# Designing a minibinder against a DUF1871 protein

The target is a DUF1871 domain-containing protein from Bacillales, and the sequence used here may be one domain of it. The binding site is mostly helical, with exposed phenylalanines and valines set among acidic side chains.

Target sequence: MEGSKMLNEKLREVINKWDPLGLGPGAYEVEVVDIIQAVHEIDDLKYLAKRIQFIYEFSFEESIPLPECQKVARRMLLLKETSPYAV

Starting minibinder, 91 residues: GDEELVRRIMEILKNGDPELLYEIFKEEDKNKSLFEDPERGRKKAVKAVEILKGKKNEDDKIDIIIRKLRRIGMDEERAERIKEKLKALRQ

Co-folded model of the target and the binder:
């Protein structure tokens, strides 16, 4: 099992628990995949937060406040940086 | 052009065809921002069709489609022209 796969499972849990629109964990399956890819591609907190905001705006026509996106982005970047399988 | 895009959107509004909507989104995704991966892009289009089917007002469906096109890079002036044509045809 690749280290990225274990990190991805942790990221999925964070995203589903976040549930920013109150829709339940199964409502974000498409967005979760896009966000996980964004976490692997982006190290900058502000840029990742804006990307997360964009993903949800496209899917749901809802603008999640950027500070909330920054909070979840910081948690996910910390997971990426401290994962024993990240590199 | 605009006329073919209007026709394809009218067909989506009538039939709810997610593959046709995916093709439009892929073509209009100027920055390759969301539709570069075909598998995920199709899932996004399916989800968009499900959202459209949940709306009671046809003008709201048009607004949603046009807003999504603007988010992936469609020029604002073009998006407004397409929207006006669609709303006129739905009268």
């Amino acid at each position: 099992m690749e280290g990225s796969k274990m990190l991805n499972e942790k990221l999925r849990e964070v995203i589903n628990k976040w549930d920013p629109l109150g829709l339940g964990p199964g409502a974000y399956e498409v967005e979760v995949v896009d966000i996980i890819q964004a976490v692997h591609e982006i190290d900058d907190l502000k840029y990742l937060a804006k990307r997360i905001q964009f993903i949800y705006e496209f899917s749901f026509e809802e603008s999640i406040p950027l500070p909330e996106c920054q909070k979840v982005a910081r948690r996910m970047l910390l997971l990426k940086e401290t994962s024993p399988y990240a590199v | 052009g605009d006329e073919e895009l209007v026709r394809r959107i009218m067909e989506i509004l009538k039939n709810g065809d997610p593959e046709l909507l995916y093709e439009i989104f892929k073509e209009e995704d100027k920055n390759k921002s969301l539709f570069e991966d075909p598998e995920r892009g199709r899932k996004k289009a399916v989800k968009a069709v499900e959202i459209l089917k949940g709306k009671k007002n046809e003008d709201d469906k048009i607004d949603i489609i046009i807003r999504k096109l603007r988010r992936i890079g469609m020029d604002e002036e073009r998006a407004e022209r397409i929207k006006e044509k669609l709303k006129a045809l739905r009268q």

One stretch of the target contributes Ala27, Val30, Glu31, Val33 and Asp34, and faces the binder's helix 3. Another contributes Arg51, Phe54, Glu57, Phe58, Ser59, Phe60 and Glu61, and mainly meets the binder's helix 4, helix 2 and the loop after helix 2.

All structures and binding effects described here come from computation, not measurement. Each step makes one or more substitutions in the parent sequence, meaning the best design so far, and is judged against it.

Step 1. F25R and K68D change helices 2 and 4. Both original residues rest against target Phe58, and Lys68 also hydrogen-bonds to its backbone and forms a salt bridge with target Glu61. The pair yields a binder predicted to grip far less firmly than the parent sequence. No reliable bound arrangement emerges. A charge beside an aromatic ring, or an acid beside Glu61, could each be responsible. Neither substitution is kept.

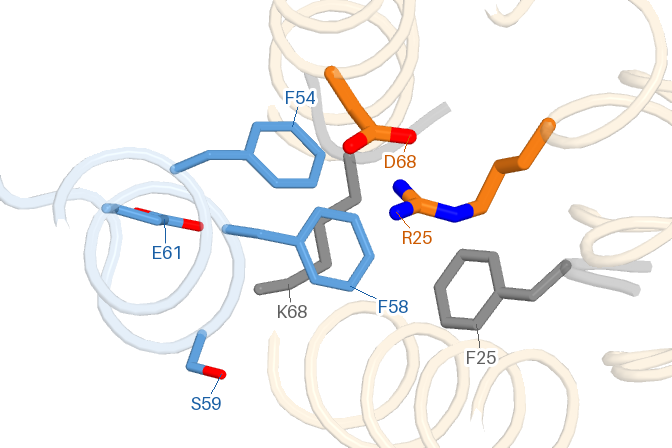
F25R and K68D are shown near target Phe54, Phe58, Ser59 and Glu61, with old side chains gray, new ones orange and target residues blue. In every panel, a dashed line is a polar contact in that particular model; the text counts only contacts that most of the models share.

Step 2. R71M replaces a helix 4 arginine that lies against target Glu57 and Phe58 and forms salt bridges with Glu57 and Glu61. With R71M installed, the design is expected to be a superior binder. Met71 gives up those bridges but touches target Phe54 as well as Glu57 and Phe58, while binder Arg67 picks up the pairing with Glu57. A flexible, nonpolar chain probably suits this aromatic patch, especially when a neighbor can satisfy the acid. This variant becomes the parent sequence.

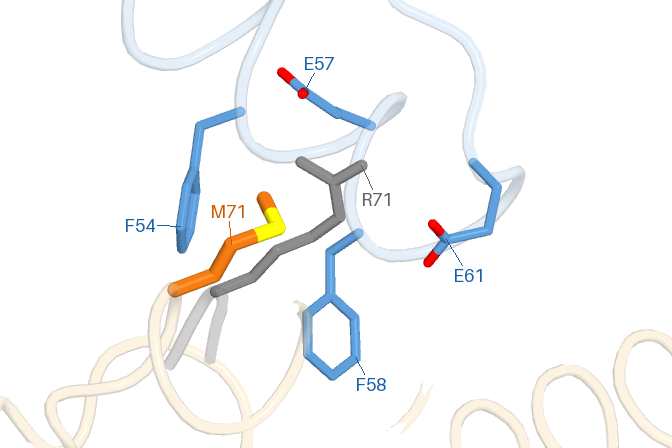
R71M is shown with target Phe54, Glu57, Phe58 and Glu61.

Step 3. K43L changes a helix 3 lysine touching target Val30, and M71R removes the methionine lying on target Phe54, Glu57 and Phe58. Predicted binding trails far behind that of the parent sequence. Leu43 only grazes Val30, and Arg71 regains its salt bridges at the cost of Phe54. Binder Arg40, Ile51 and Ile64 also lose packing. Undoing step 2 probably explains part of the drop, though the leucine's share is unknown. Both are discarded.

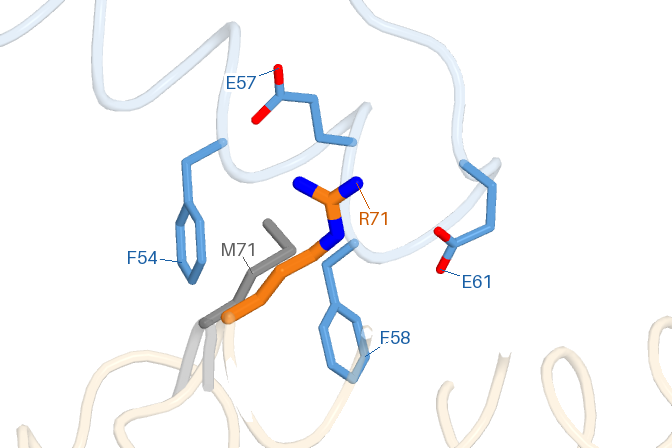
M71R appears beside target Phe54, Glu57, Phe58 and Glu61.

Step 4. F35Y adds a hydroxyl to a binder loop residue that sits against target Phe58. It yields a binder modelled to hold the target much less firmly than the parent sequence does. Tyr35 still meets Phe58, so the contacts do not explain the loss. One possibility is that the hydroxyl is buried without a hydrogen-bond partner. Phe35 stays.

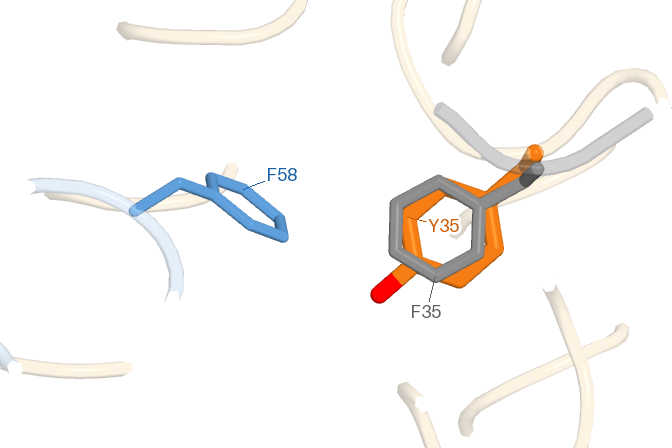
F35Y is drawn with target Phe58.

Step 5. K47R and I51M both fall in helix 3. Lys47 hydrogen-bonds to the backbone of target Ala27, pairs with Glu31 and touches Phe60, while binder Ile51 contacts target Phe60 and Glu61. With both installed, the design is predicted to be an equivalent binder. The new residues make the same contacts, probably because one preserves positive charge and the other nonpolar bulk. The parent sequence is retained.

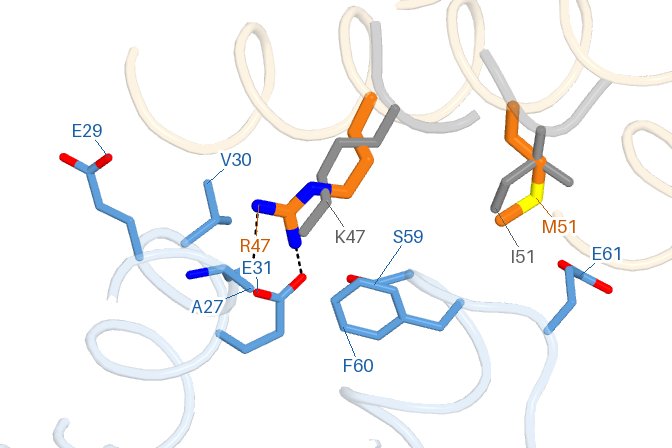
K47R and I51M are shown among target residues including Ala27, Glu31, Phe60 and Glu61.

Step 6. K68A trims the lysine that touches target Phe58, hydrogen-bonds to its backbone and pairs with Glu61. Computed binding falls far short of the parent sequence's, and the variant cannot be placed on the target with confidence. This substitution isolates Lys68, which stays. Its value likely comes from combining a hydrocarbon stem for packing with a charged tip for polar partners, both beyond the reach of alanine.

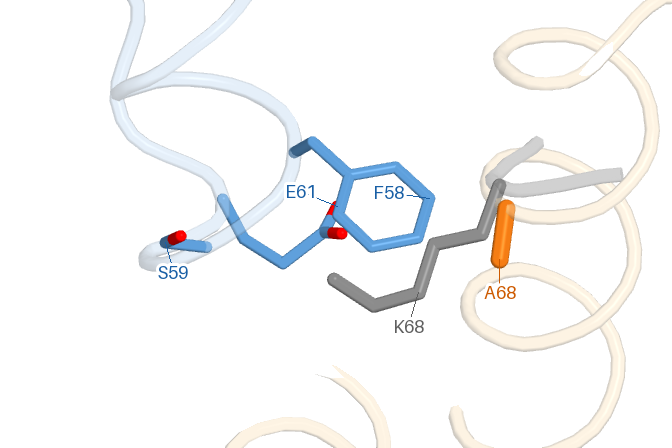
K68A, overlaid on the parent sequence's pose, is shown with target Phe58, Ser59 and Glu61.

Step 7. M71Y puts an aromatic ring where methionine meets target Phe54, Glu57 and Phe58. The resulting binder has a far weaker predicted grip than the parent sequence. Tyr71 reaches the same residues, but binder Ser33 loses its backbone hydrogen bond to target Arg51, and binder Ile51 and Ile64 lose contact with target Phe60 and Glu61, respectively. The rigid ring may shift the binder where methionine can bend to fit. Met71 stays.

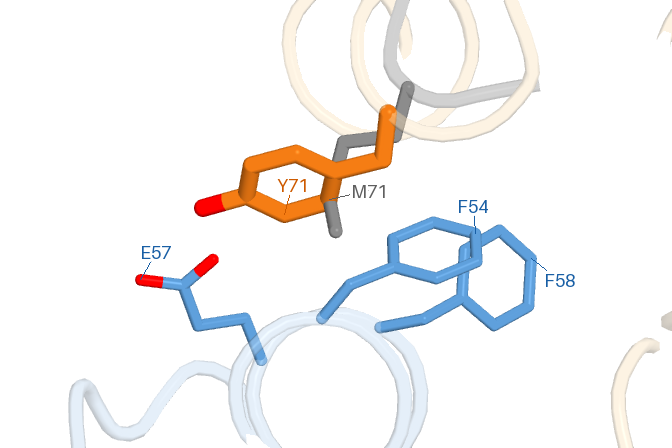
M71Y is drawn with target Phe54, Glu57 and Phe58.

Step 8. V46K alters a helix 3 valine with no lasting target contact, and M71R replaces the methionine against target Phe54, Glu57 and Phe58. With these installed, the design is expected to be an inferior binder. Lys46 finds no steady partner, Arg71 again trades Phe54 for salt bridges, and binder Ile51, Ile64 and Arg67 lose packing. Given step 2, the arginine is the likelier cause. Neither is kept.

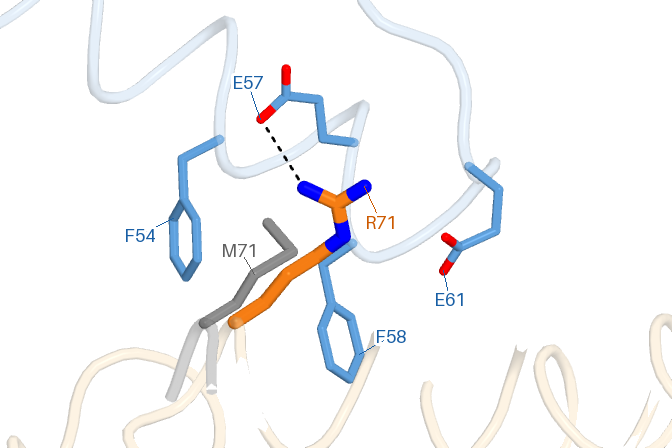
M71R is pictured with target Phe54, Glu57, Phe58 and Glu61.

Step 9. L34F enlarges a loop leucine touching target Phe54 and Phe58. R40H replaces a helix 3 arginine that lies on target Val30 and Val33 and pairs with Asp34. Predicted binding surpasses that of the parent sequence. Binder Phe34 contacts the same rings, while His40 keeps the valine packing and hydrogen-bonds to target Asp34 and the Val30 backbone. Binder Lys47 gains contact with Val30 as Lys43 loses it, and binder Ser33 and Ile51 let go of target Arg51 and Phe60. Better aromatic packing, the compact histidine's hydrogen bonds, or both may account for the gain. Both join Met71 in the parent sequence.

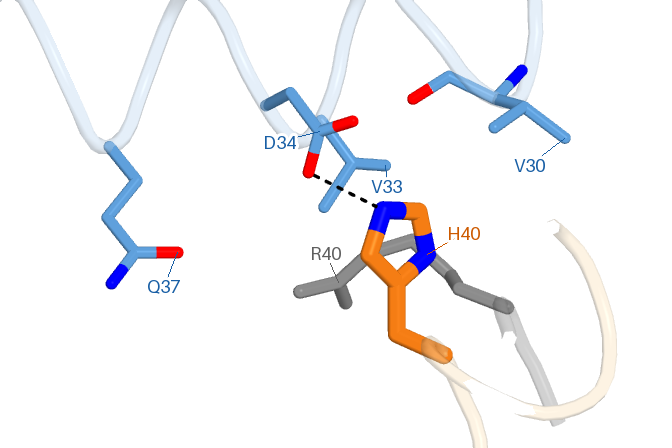
R40H is shown with target Val30, Val33, Asp34 and Gln37.

Step 10. K30H changes a loop lysine with no persistent target contact, and K43A shortens one that now only brushes target Val30. They yield a binder predicted to grip about as firmly as the parent sequence. Neither new residue adds a contact, and binder His40 exchanges its hydrogen bond to the Val30 backbone for packing against target Asp34. Both positions seem peripheral here, and the parent sequence stands.

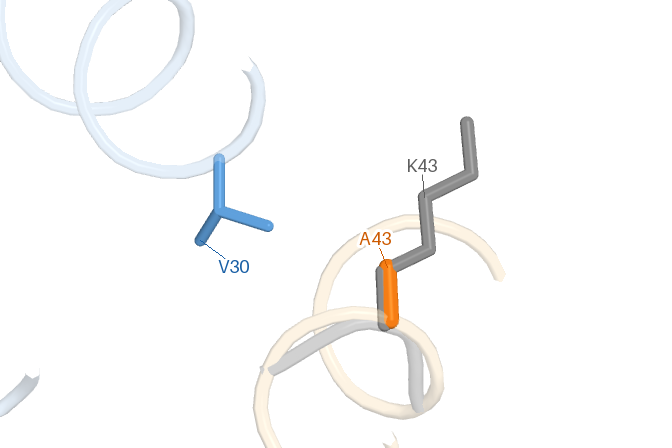
K43A appears beside target Val30.

Step 11. D37N neutralizes a loop aspartate that has no stable target partner, and K68A removes the lysine engaging target Phe58 and Glu61. With both installed, the design is predicted to be a far inferior binder. No dependable pose is found. K68A alone does the same in step 6, so it is probably sufficient here, and little can be learned about Asn37. Both are dropped.

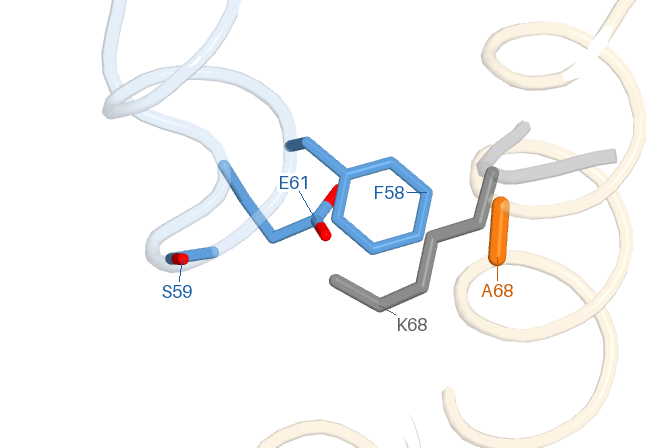
K68A, superimposed on the parent sequence's pose, is drawn with target Phe58, Ser59 and Glu61.

Step 12. K43A shortens the lysine that skims target Val30, and K85R changes a helix 5 residue outside the interface. Modelled binding resembles that of the parent sequence. Ala43 hardly reaches Val30, and Arg85 has no steady partner. Binder Phe34 and His40 gain packing on target Asp34, while His40 loses its bond to the Val30 backbone. As in step 10, Lys43 appears dispensable in this background. The parent sequence is unchanged.

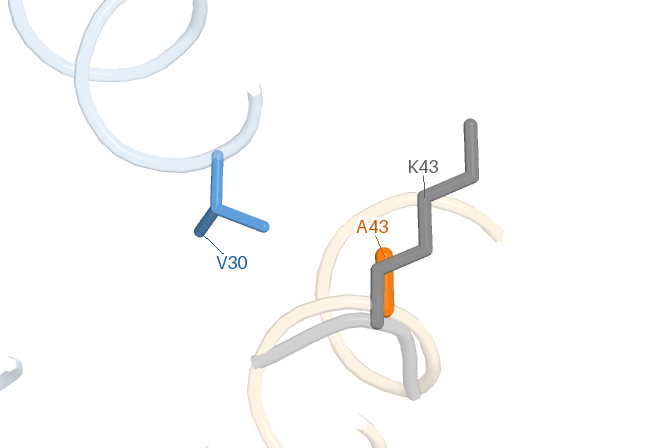
K43A is shown with target Val30.

Step 13. V46L and A48N alter helix 3 residues that make no regular contact with the target. They yield a binder expected to hold about as firmly as the parent sequence. Leu46 remains unengaged, but Asn48 hydrogen-bonds to the backbone of target Phe58, and binder His40, Lys47 and Ile51 gain packing. Meanwhile, His40 and Lys47 lose their bonds to the target backbone, and binder Arg67 loses its bridge to Glu57. The gains and losses plausibly cancel, and neither substitution is kept.

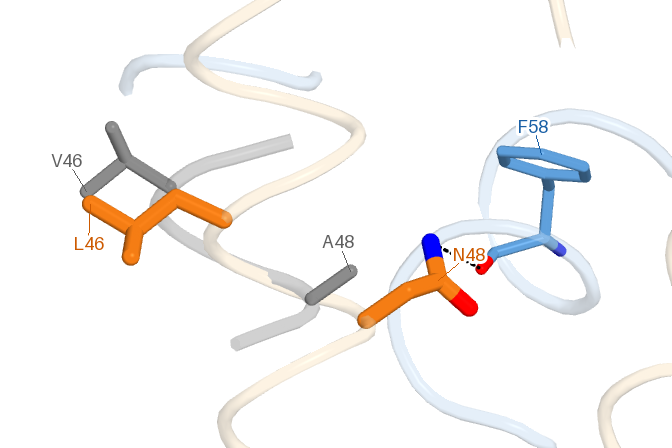
V46L and A48N are drawn with target Phe58.

Step 14. K56N changes a loop lysine lacking a steady target contact, and M71R replaces the methionine on target Phe54, Glu57 and Phe58. With this pair installed, the design is computed to be a poorer binder. Asn56 stays out of the interface, and Arg71 bridges to Glu57 and Glu61 but misses Phe54. Binder Ile64 loses Glu61, and Arg67 loses its bridge to Glu57. The arginines may be competing for the same acids. Both substitutions are set aside.

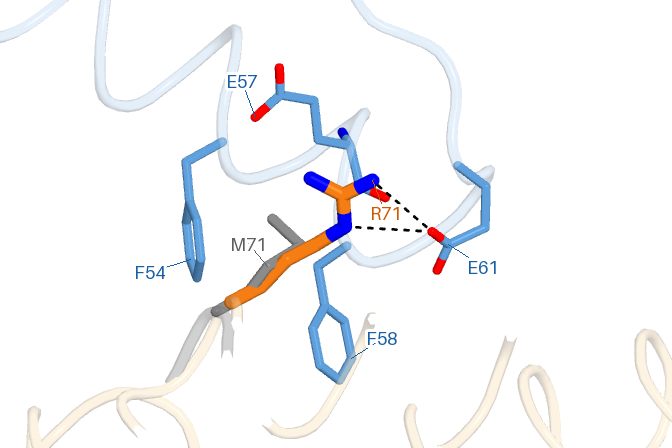
M71R is shown near target Phe54, Glu57, Phe58 and Glu61.

Step 15. K47I and R67Y each remove a positive charge. Lys47 bonds to the backbone of target Ala27, pairs with Glu31 and touches Val30 and Phe60, while Arg67 in helix 4 bridges to target Glu57 and Glu61. Predicted binding trails that of the parent sequence. Ile47 rests on target Val30 and Ser59, and Tyr67 lies against Glu57 and Glu61, hydrogen-bonding to the former. Added packing elsewhere apparently cannot repay the lost salt bridges, although the cost cannot be assigned to either position. Neither is kept.

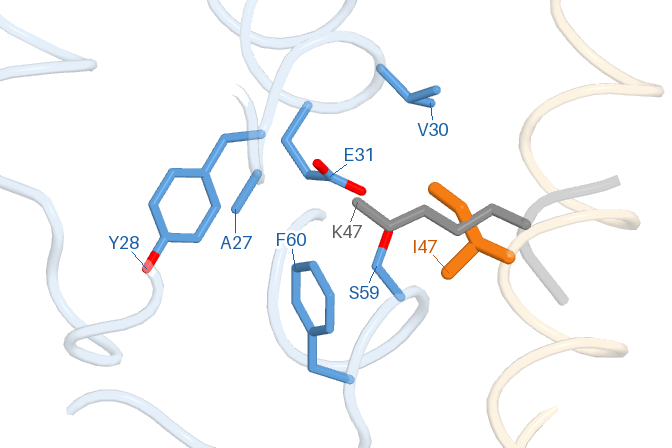
K47I appears among target Ala27, Tyr28, Val30, Glu31, Ser59 and Phe60.

Step 16. K68V places a short, branched side chain where lysine engages target Phe58, its backbone and Glu61. It yields a binder predicted to grip far less firmly than the parent sequence, with no trustworthy bound pose. Aspartate, alanine and valine all lack lysine's length and positive tip, which suggests that a little nonpolar bulk cannot replace them. Lys68 stays.

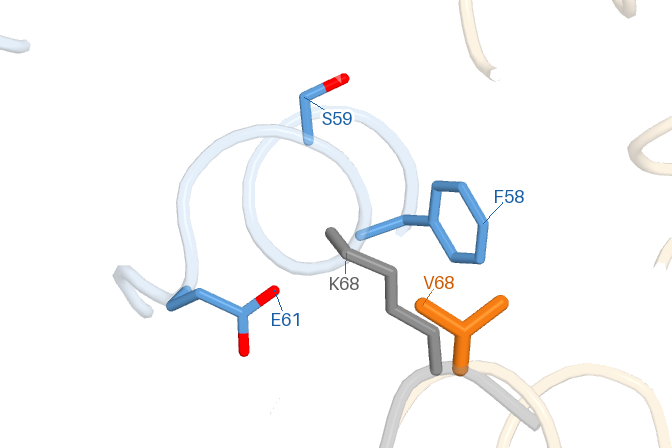
K68V, laid over the parent sequence's pose, is shown with target Phe58, Ser59 and Glu61.

Step 17. K83R swaps a helix 5 lysine that has no sustained target contact. With it installed, the design is expected to be an equivalent binder. Arg83 has no steady partner either, and conserving charge away from the site probably leaves the interface undisturbed. The parent sequence stands.

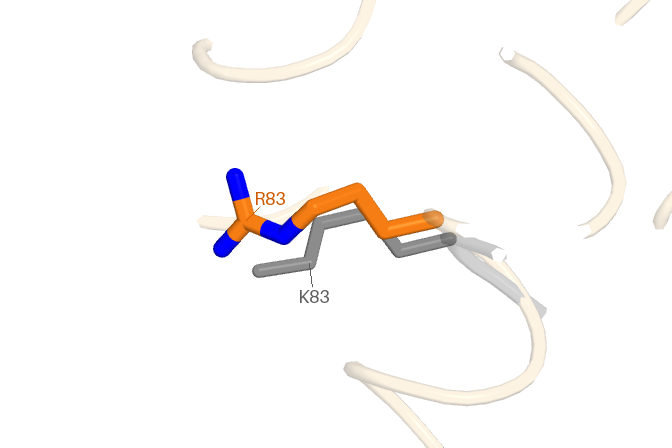
K83R is shown with no target residue near enough to draw.

Step 18. I64R and I72L change helix 4 isoleucines that touch target Glu61 and Phe58, respectively. Computed binding resembles that of the parent sequence. Both contacts survive, binder Phe34 and Ile51 gain packing, and Arg64 forms a salt bridge with Glu61 as binder Arg67 loses its own. The acid seems simply to change partners, which may explain the lack of benefit. Neither substitution is kept.

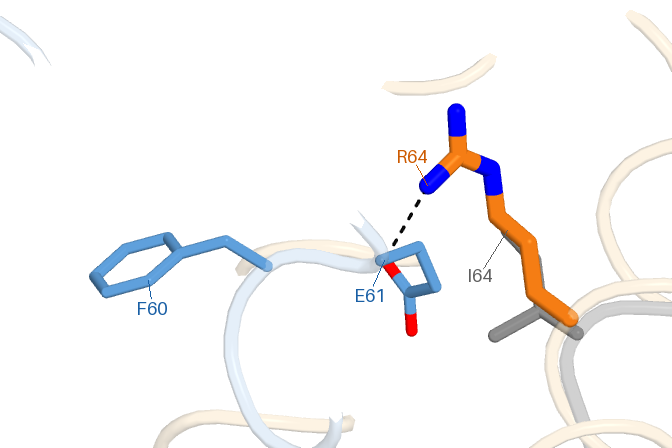
I64R is drawn with target Phe60 and Glu61.

The best design overall is the one from step 9, carrying L34F, R40H and R71M. It is predicted to bind far better than the starting design, and its interface is modelled with confidence.

Final sequence: GDEELVRRIMEILKNGDPELLYEIFKEEDKNKSFFEDPEHGRKKAVKAVEILKGKKNEDDKIDIIIRKLRMIGMDEERAERIKEKLKALRQ

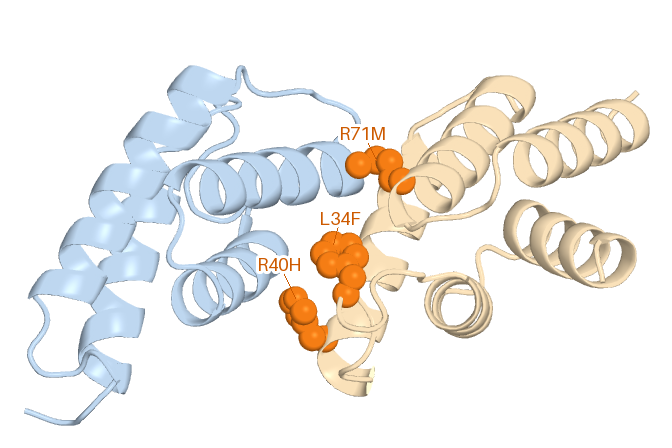
The whole final complex is shown with the target pale blue, the binder pale orange and the side chains changed by L34F, R40H and R71M as orange spheres.

The predictions favor a binder that surrounds target Phe58 with nonpolar side chains. Binder Phe25, Phe34, Phe35, Met71 and Ile72 do this, with Phe34 and Met71 also covering target Phe54. Fit appears to matter as much as chemical class: position 71 does better with flexible methionine than with arginine or tyrosine, and position 35 prefers phenylalanine to tyrosine, while position 72 appears to accept leucine.

Around that patch, the models favor long, positive side chains facing the target's acids. Binder Lys68, which engages both Glu61 and the Phe58 backbone, has the clearest support. Lysine or arginine at 47 serves target Glu31, and Arg67 serves Glu57 and Glu61. Binder His40 and Lys44 cover target Val30 and Asp34, although His40 is tested only alongside Phe34, and Lys44 is never varied.

The predictions argue against shortening Lys68, placing tyrosine at 35 or 71, or removing the charges at 47 and 67 together. They show no evident gain from substitutions outside the interface, or from a new polar contact that displaces an existing one.